The starting design was a 66-residue helical minibinder directed against Cu-Zn superoxide dismutase from the PVC group of bacteria.

Target sequence: MLKLQNKYLSFITIAFLSAQLAFTAESAVAEAKNVKSAKSVLHATKGNNVSGTVTFTAVEGGVHIVADLEGLTPGDHGFHIHEFGDCSAADGSSAGGHYNPTKKKHGGPDSPERHVGDFGNITADAEGKAHYDRVDHVIELNGVYSIVGHSVVIHAKADDLVSQPTGDSGARVACGVIEAE

Starting binder sequence: QLTPEQQELLALAKKFAAMENASSRERYEVFREFYEKAKEVFAGRPYDELTPDEKAIMPAAQEPNQ

Here is the predicted structure of the unmutated complex.
Amino acid sequence: MLKLQNKYLSFITIAFLSAQLAFTAESAVAEAKNVKSAKSVLHATKGNNVSGTVTFTAVEGGVHIVADLEGLTPGDHGFHIHEFGDCSAADGSSAGGHYNPTKKKHGGPDSPERHVGDFGNITADAEGKAHYDRVDHVIELNGVYSIVGHSVVIHAKADDLVSQPTGDSGARVACGVIEAE
Amino acid sequence: QLTPEQQELLALAKKFAAMENASSRERYEVFREFYEKAKEVFAGRPYDELTPDEKAIMPAAQEPNQ
């Protein structure tokens, strides 16, 4: 039942030391965590001033995505989930490539051929503010393809929705880890 | 022709590419090793300034600017 861990993972998983009954299911360890919402707080990469939040909420038939950003140049910006929940590199490169556990080609969010993380574009107005509101039918908050623990990345240029492997979206201007709420 | 340092970097890229069925944690560790080595080998040069042989190393692991 109890499994040991490095120091941080121990604390997440170990609060479970003595009660055999409920612990097999009720603590952080074996419970799949029925995640119903997740959030990414975006911080600018070096040389940029982009910030905001992305929320993910389980709904019937998918996941509701709401993003509110500021500090973008006007126009379209590529908007994706990246494989690694690591925004520590100044240029956002620590996040790796697009989250693509299904091994498909890059596409738009409504394409049957897309990465799991392919959200297309978020559009900034003349003041650099952007709002995105969409129900996605590919991403999940639970299970083997869960987006939790991966990262959101916003790009400098538009996603052209066809170029492989990234939609030619350019440099990364904001990054944030996706955390369960 | 690749330098010895670039050959080591390509080996890391190939190792990462062969890990498609490994956990994200395991893939991340090899990716970080590749990333840190690539910064050293290319001295921070942008992708567009790399030679075709150098660019061939990058697709195996992901381009750092995208």

All structures and binding outcomes described here were computed, not measured.

The binder's second helix supplied much of the interface. Its Arg27, Tyr28 and Phe31, joined by Phe16 from the first helix, gathered around target Phe84, while Arg27 and Arg32 formed salt bridges with target Glu83 and Asp86, respectively. Binder Tyr35 and Pro64 met target Ser93, binder Glu20 lay against target Lys103, and the binder's terminal Gln66 reached target Thr166 and Arg172.

## Mutant 1: Tyr28→Glu

After Tyr28→Glu, the predicted affinity was lower. The tyrosine had rested against target Phe84 and Asp86 and hydrogen-bonded to the latter, whereas the mutant could not be placed reliably. Glutamate probably suffered both from lacking the ring and from bringing negative charge near Asp86.

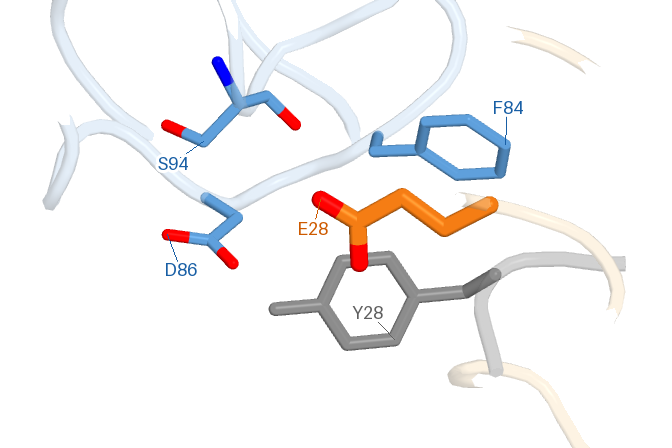
Tyr28→Glu, with the old side chain in gray, the new one in orange, and target Phe84, Asp86 and Ser94 in blue. Each close-up shows one of several predicted models, with close polar atoms joined by dashes; only those that persist from model to model count as bonds in the text.

## Mutant 2: Glu63→Asp

For the Glu63→Asp mutant, the computed strength of binding grew greatly. In the binder's C-terminal loop, glutamate had only grazed target Arg172, but aspartate hydrogen-bonded to it through the binder's backbone. Elsewhere, binder Ser24 gained packing and a hydrogen bond with target Glu83, and binder Tyr35 traded its hydrogen bond to target Ser93 for contact with Ala89. The charge was unchanged, so the shorter side chain may have let the binder settle better. This mutant became the working design.

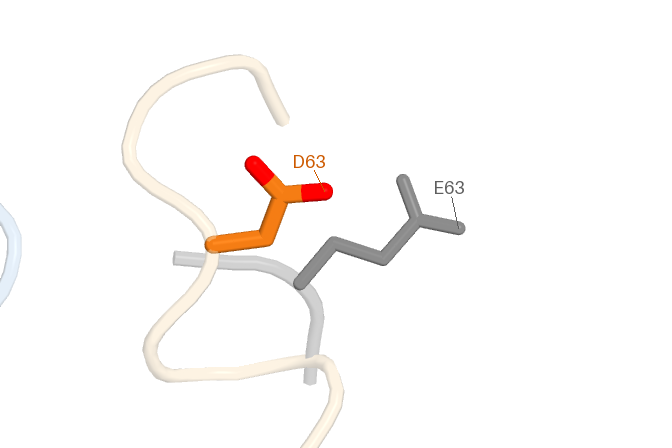
Glu63→Asp, with no target residue near enough to be drawn.

## Mutant 3: Phe31→Val

On this prediction, Phe31→Val would make binding much weaker. From the second helix, the phenylalanine had spanned target Phe84, Ser94 and Gly96; with valine, no dependable arrangement emerged. A short, branched side chain presumably could not cover that surface, and valine also suits helices less well.

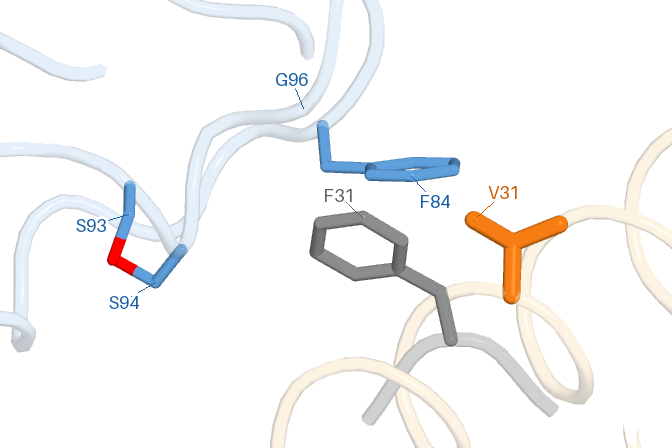
Phe31→Val laid onto the earlier design's pose, beside target Phe84, Ser93, Ser94 and Gly96.

## Mutant 4: Ser24→Arg

Carrying Ser24→Arg, the binder was predicted to bind far worse than the working design. This second-helix position gave up its contacts with target Glu83, instead lying against Phe84 and His150 and hydrogen-bonding to His150 and the Gly149 backbone. The new contacts did not compensate, which suggested that a small polar group fitted better here.

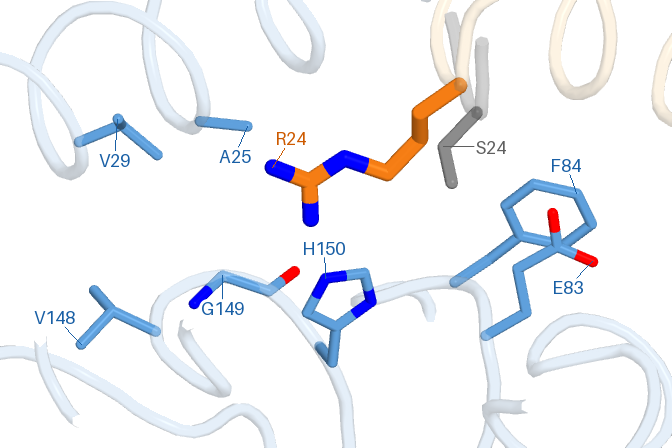
Ser24→Arg with the old binder laid onto the new pose, among target residues including Glu83, Phe84, Gly149 and His150.

## Mutant 5: Arg27→Glu

After Arg27→Glu, the modelled affinity was far lower. Arginine had paired with target Glu83 and leaned on Phe84, and without it the binder's placement became uncertain. Reversing the charge likely turned attraction into repulsion.

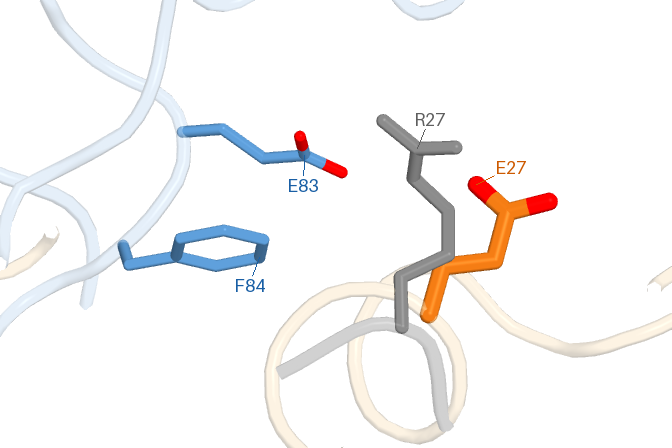
Arg27→Glu laid onto the earlier design's pose, with target Glu83 and Phe84.

## Mutant 6: Asn65→Gly

For Asn65→Gly, the expected strength of binding shrank sharply. Both residues merely brushed target Gly170 and Ala171 from the C-terminal loop. However, binder Ser24 lost its contacts with target Glu83 and binder Ala61 left target Gly96, although binder Asp63 gained contact with target Thr166. Glycine may have loosened the loop at this point.

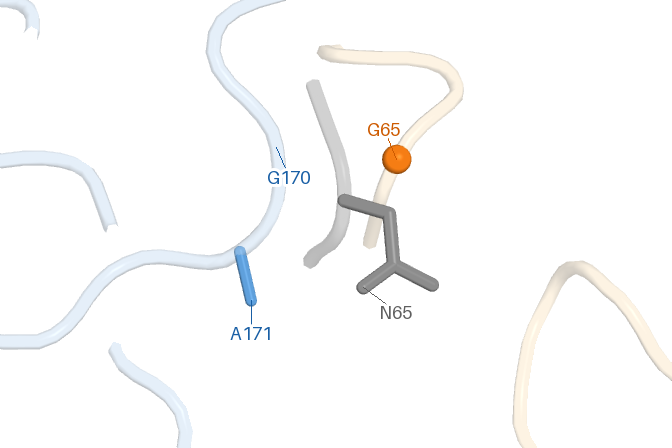
Asn65→Gly near target Gly170 and Ala171.

## Mutant 7: Asp63→Ala

The prediction was that Asp63→Ala would weaken binding. The backbone hydrogen bonds from binder positions 63 and 64 to target Arg172 disappeared, as did packing by binder Ser24 and Ala61, while a new backbone bond joined binder Asn65 to target Ala171. Aspartate thus seemed to offer more than shortness, perhaps by shaping the loop.

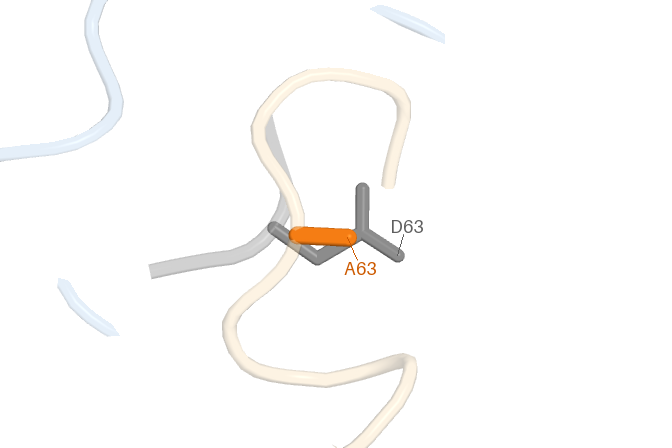
Asp63→Ala, with no target residue within drawing range.

## Mutant 8: Pro64→Ala

Carrying Pro64→Ala, the binder was computed to bind worse than the working design. Proline had rested on target Asp91 and shared a backbone-to-backbone hydrogen bond with Arg172. Alanine still bonded to Arg172 but lay against target Ser93 in a shifted pose, and binder Ser24 and Ala61 lost packing. Proline's rigid ring probably helped hold the loop in position.

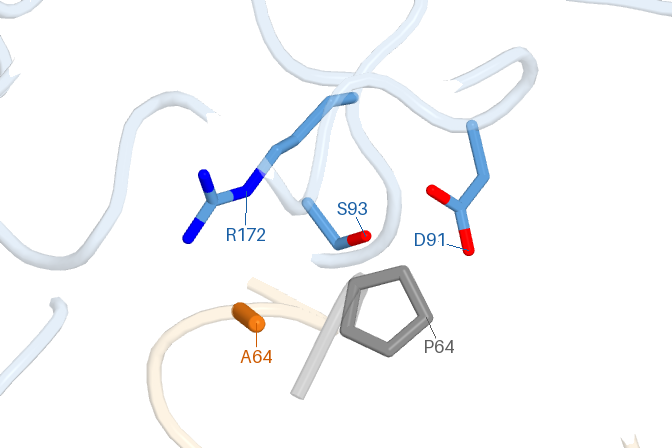
Pro64→Ala with target Asp91, Ser93 and Arg172.

## Mutant 9: Asn65→Lys

After Asn65→Lys, the predicted affinity was lower. Lysine, like asparagine, hardly met target Gly170 and Ala171, but the binder shifted and its Tyr35 parted from target Ala89. The cost therefore appeared to be indirect.

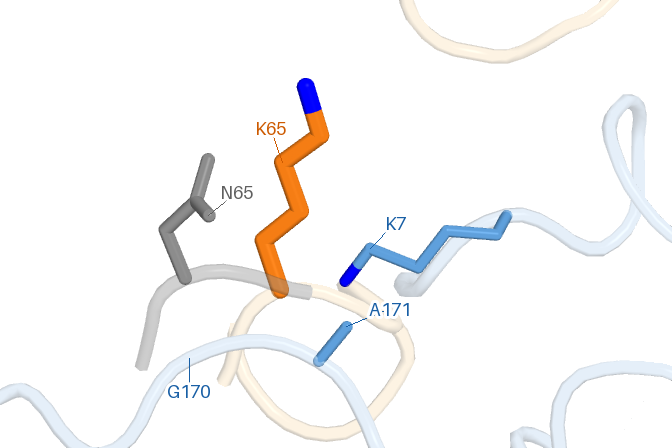
Asn65→Lys with target Lys7, Gly170 and Ala171.

## Mutant 10: Asn65→Glu

For Asn65→Glu, the modelled strength of binding declined. Contact with target Gly170 and Ala171 stayed marginal, while the backbone bond between binder Pro64 and target Arg172 was lost. Since glycine and both charges had fared worse, asparagine plausibly served the loop's conformation.

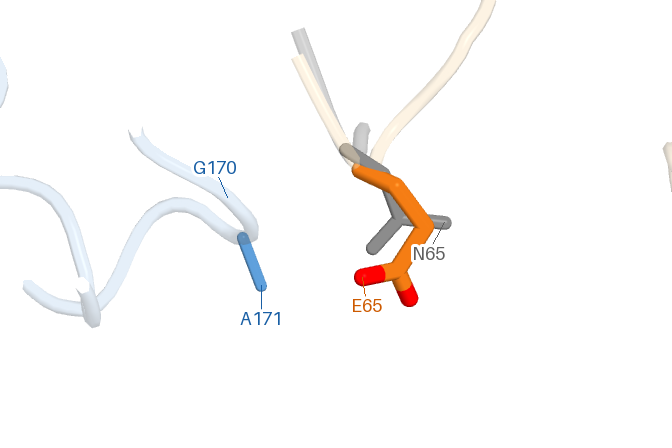
Asn65→Glu beside target Gly170 and Ala171.

## Mutant 11: Pro52→Asp

On this prediction, Pro52→Asp would leave binding about the same. Neither residue made lasting contact with the target from this site in the third helix, which probably explained the tolerance. The change was not kept.

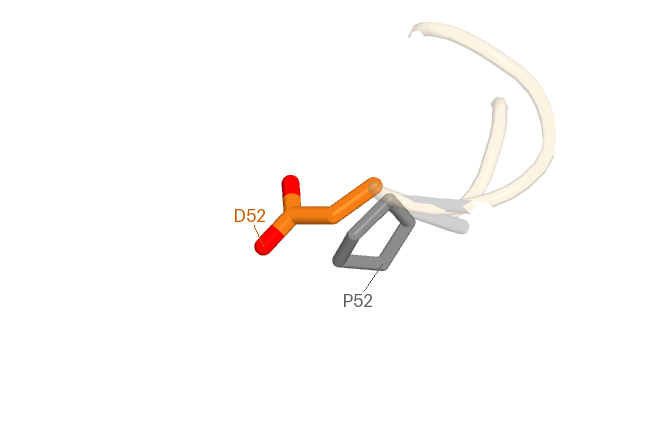
Pro52→Asp, with no target residue close enough to show.

## Mutant 12: Asn21→Ile

With Asn21→Ile, the binder was expected to bind far worse than the working design. Asparagine, in the loop before the second helix, had hydrogen-bonded to target Lys103, whereas the mutant had no well-defined position on the target. Isoleucine's side chain cannot accept such a bond, so a polar anchor was probably lost.

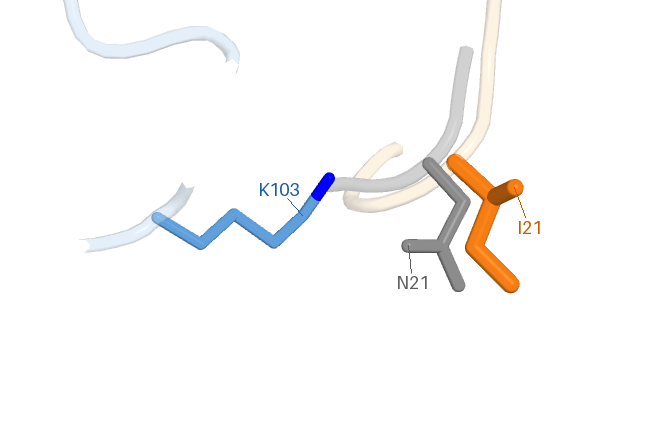
Asn21→Ile laid onto the earlier design's pose, next to target Lys103.

## Mutant 13: Tyr28→Phe

After Tyr28→Phe, the computed affinity was much lower. The ring still met target Phe84, but both packing and hydrogen bonding with Asp86 vanished, and binder Ala61 lost contact with target Gly96. Only a hydroxyl had been removed, pointing to its bond with Asp86 as an important part of tyrosine's contribution.

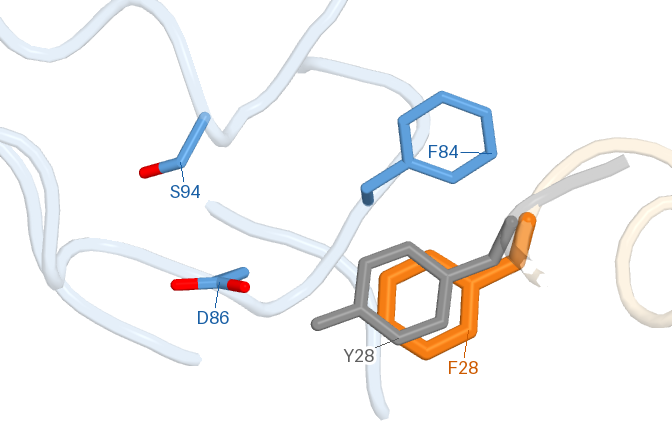
Tyr28→Phe with target Phe84, Asp86 and Ser94.

## Mutant 14: Gln62→Ala

For Gln62→Ala, the predicted strength of binding grew. This loop position only skimmed target Ser93 before and after, and although the pose shifted, the contacts did not explain the gain. The change joined Asp63 in the working design.

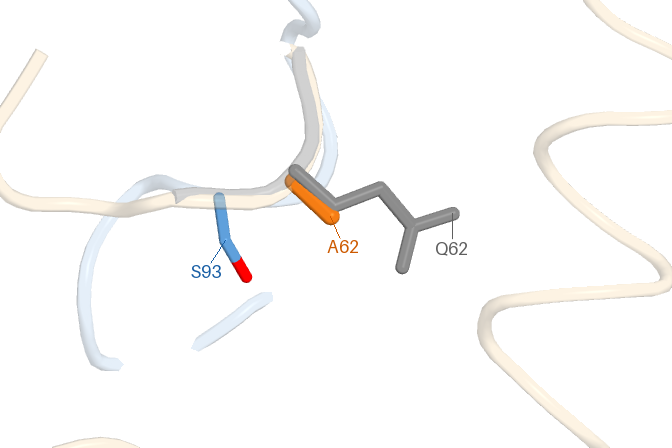
Gln62→Ala near target Ser93.

## Mutant 15: Ala61→Gly

The prediction was that Ala61→Gly would make binding stronger. Alanine had rested on target Gly96; with glycine, the binder moved and this position made a backbone hydrogen bond to target Arg172. Glycine allows backbone angles that other residues disfavor, which may have let the loop turn toward the arginine. This change was also carried forward.

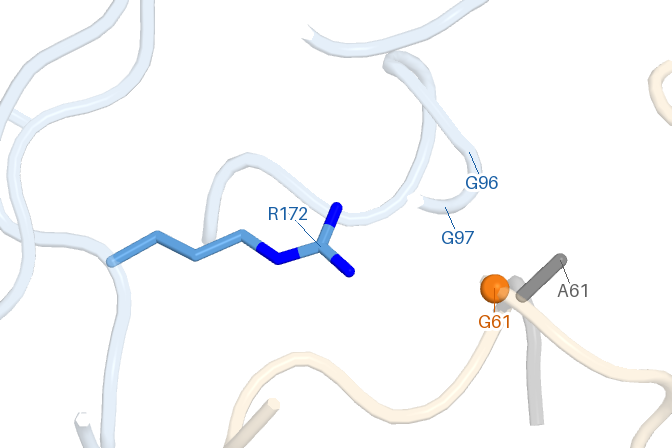
Ala61→Gly with target Gly96, Gly97 and Arg172.

## Mutant 16: Pro64→Tyr

Carrying Pro64→Tyr, the binder was modelled as binding far worse than the working design. Proline's contacts with target Asp91 and Arg172 gave way to a faint touch on Ser93. In the altered pose, binder Gly61 also lost its bond to Arg172, and binder Ser24 its packing with target Glu83. As with alanine, losing proline's constraint was a likely cause, perhaps aggravated here by bulk.

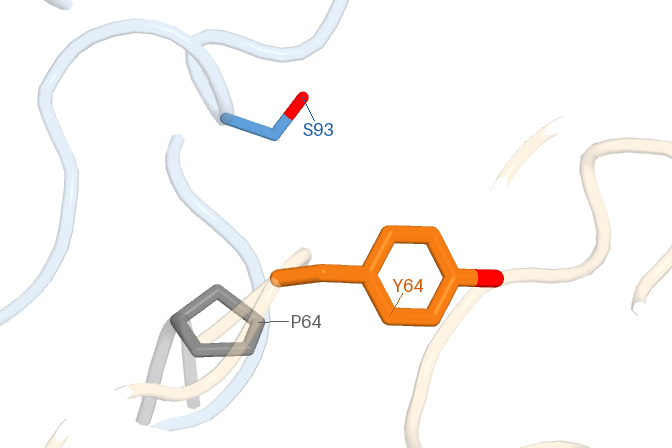
Pro64→Tyr with the old binder laid onto the new pose, near target Ser93.

## Mutant 17: Asp63→Thr

After Asp63→Thr, the expected affinity was lower. The backbone hydrogen bond to target Arg172 was replaced by glancing contact with Ser93 and Arg172. Glutamate and alanine had also lacked this bond, suggesting that aspartate favored the geometry it required.

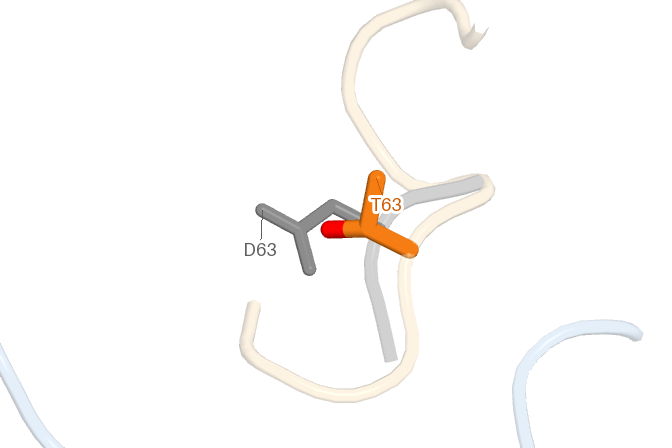
Asp63→Thr, with no target residue near enough to appear.

## The resulting design

The best design overall carried Ala61→Gly/Gln62→Ala/Glu63→Asp and was predicted to bind far better than the start, with a confidently modelled interface.

Final binder sequence: QLTPEQQELLALAKKFAAMENASSRERYEVFREFYEKAKEVFAGRPYDELTPDEKAIMPAGADPNQ

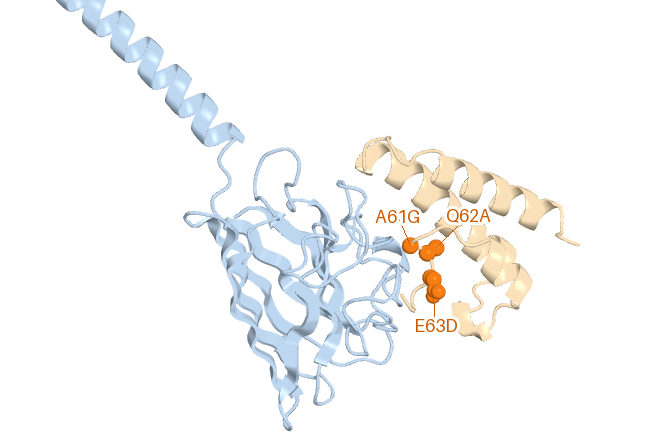
The whole final complex, with the target in pale blue, the binder in pale orange, and side chains that differ from the start as orange spheres.

The predictions favored a binder that surrounded target Phe84 with aromatic rings and complemented the acids on either side. That meant a large ring at binder position 31, tyrosine with its hydroxyl at 28 for target Asp86, and a positive Arg27 and small polar Ser24 for target Glu83. They also favored a hydrogen-bonding side chain at binder position 21, facing target Lys103. Binder Phe16, Glu20, Arg32, Tyr35 and Gln66 made further contacts but were never varied.

At target Arg172, the predictions favored a binder loop that presented its backbone for hydrogen bonding, with small residues at 61 and 62, aspartate at 63, proline at 64 and asparagine at 65. They disfavored acidic side chains facing the target's Glu83 and Asp86 and, on the binder, a long basic residue at 24, a small one at 31, a hydrophobic one at 21, and every replacement tried for Asp63, Pro64 or Asn65.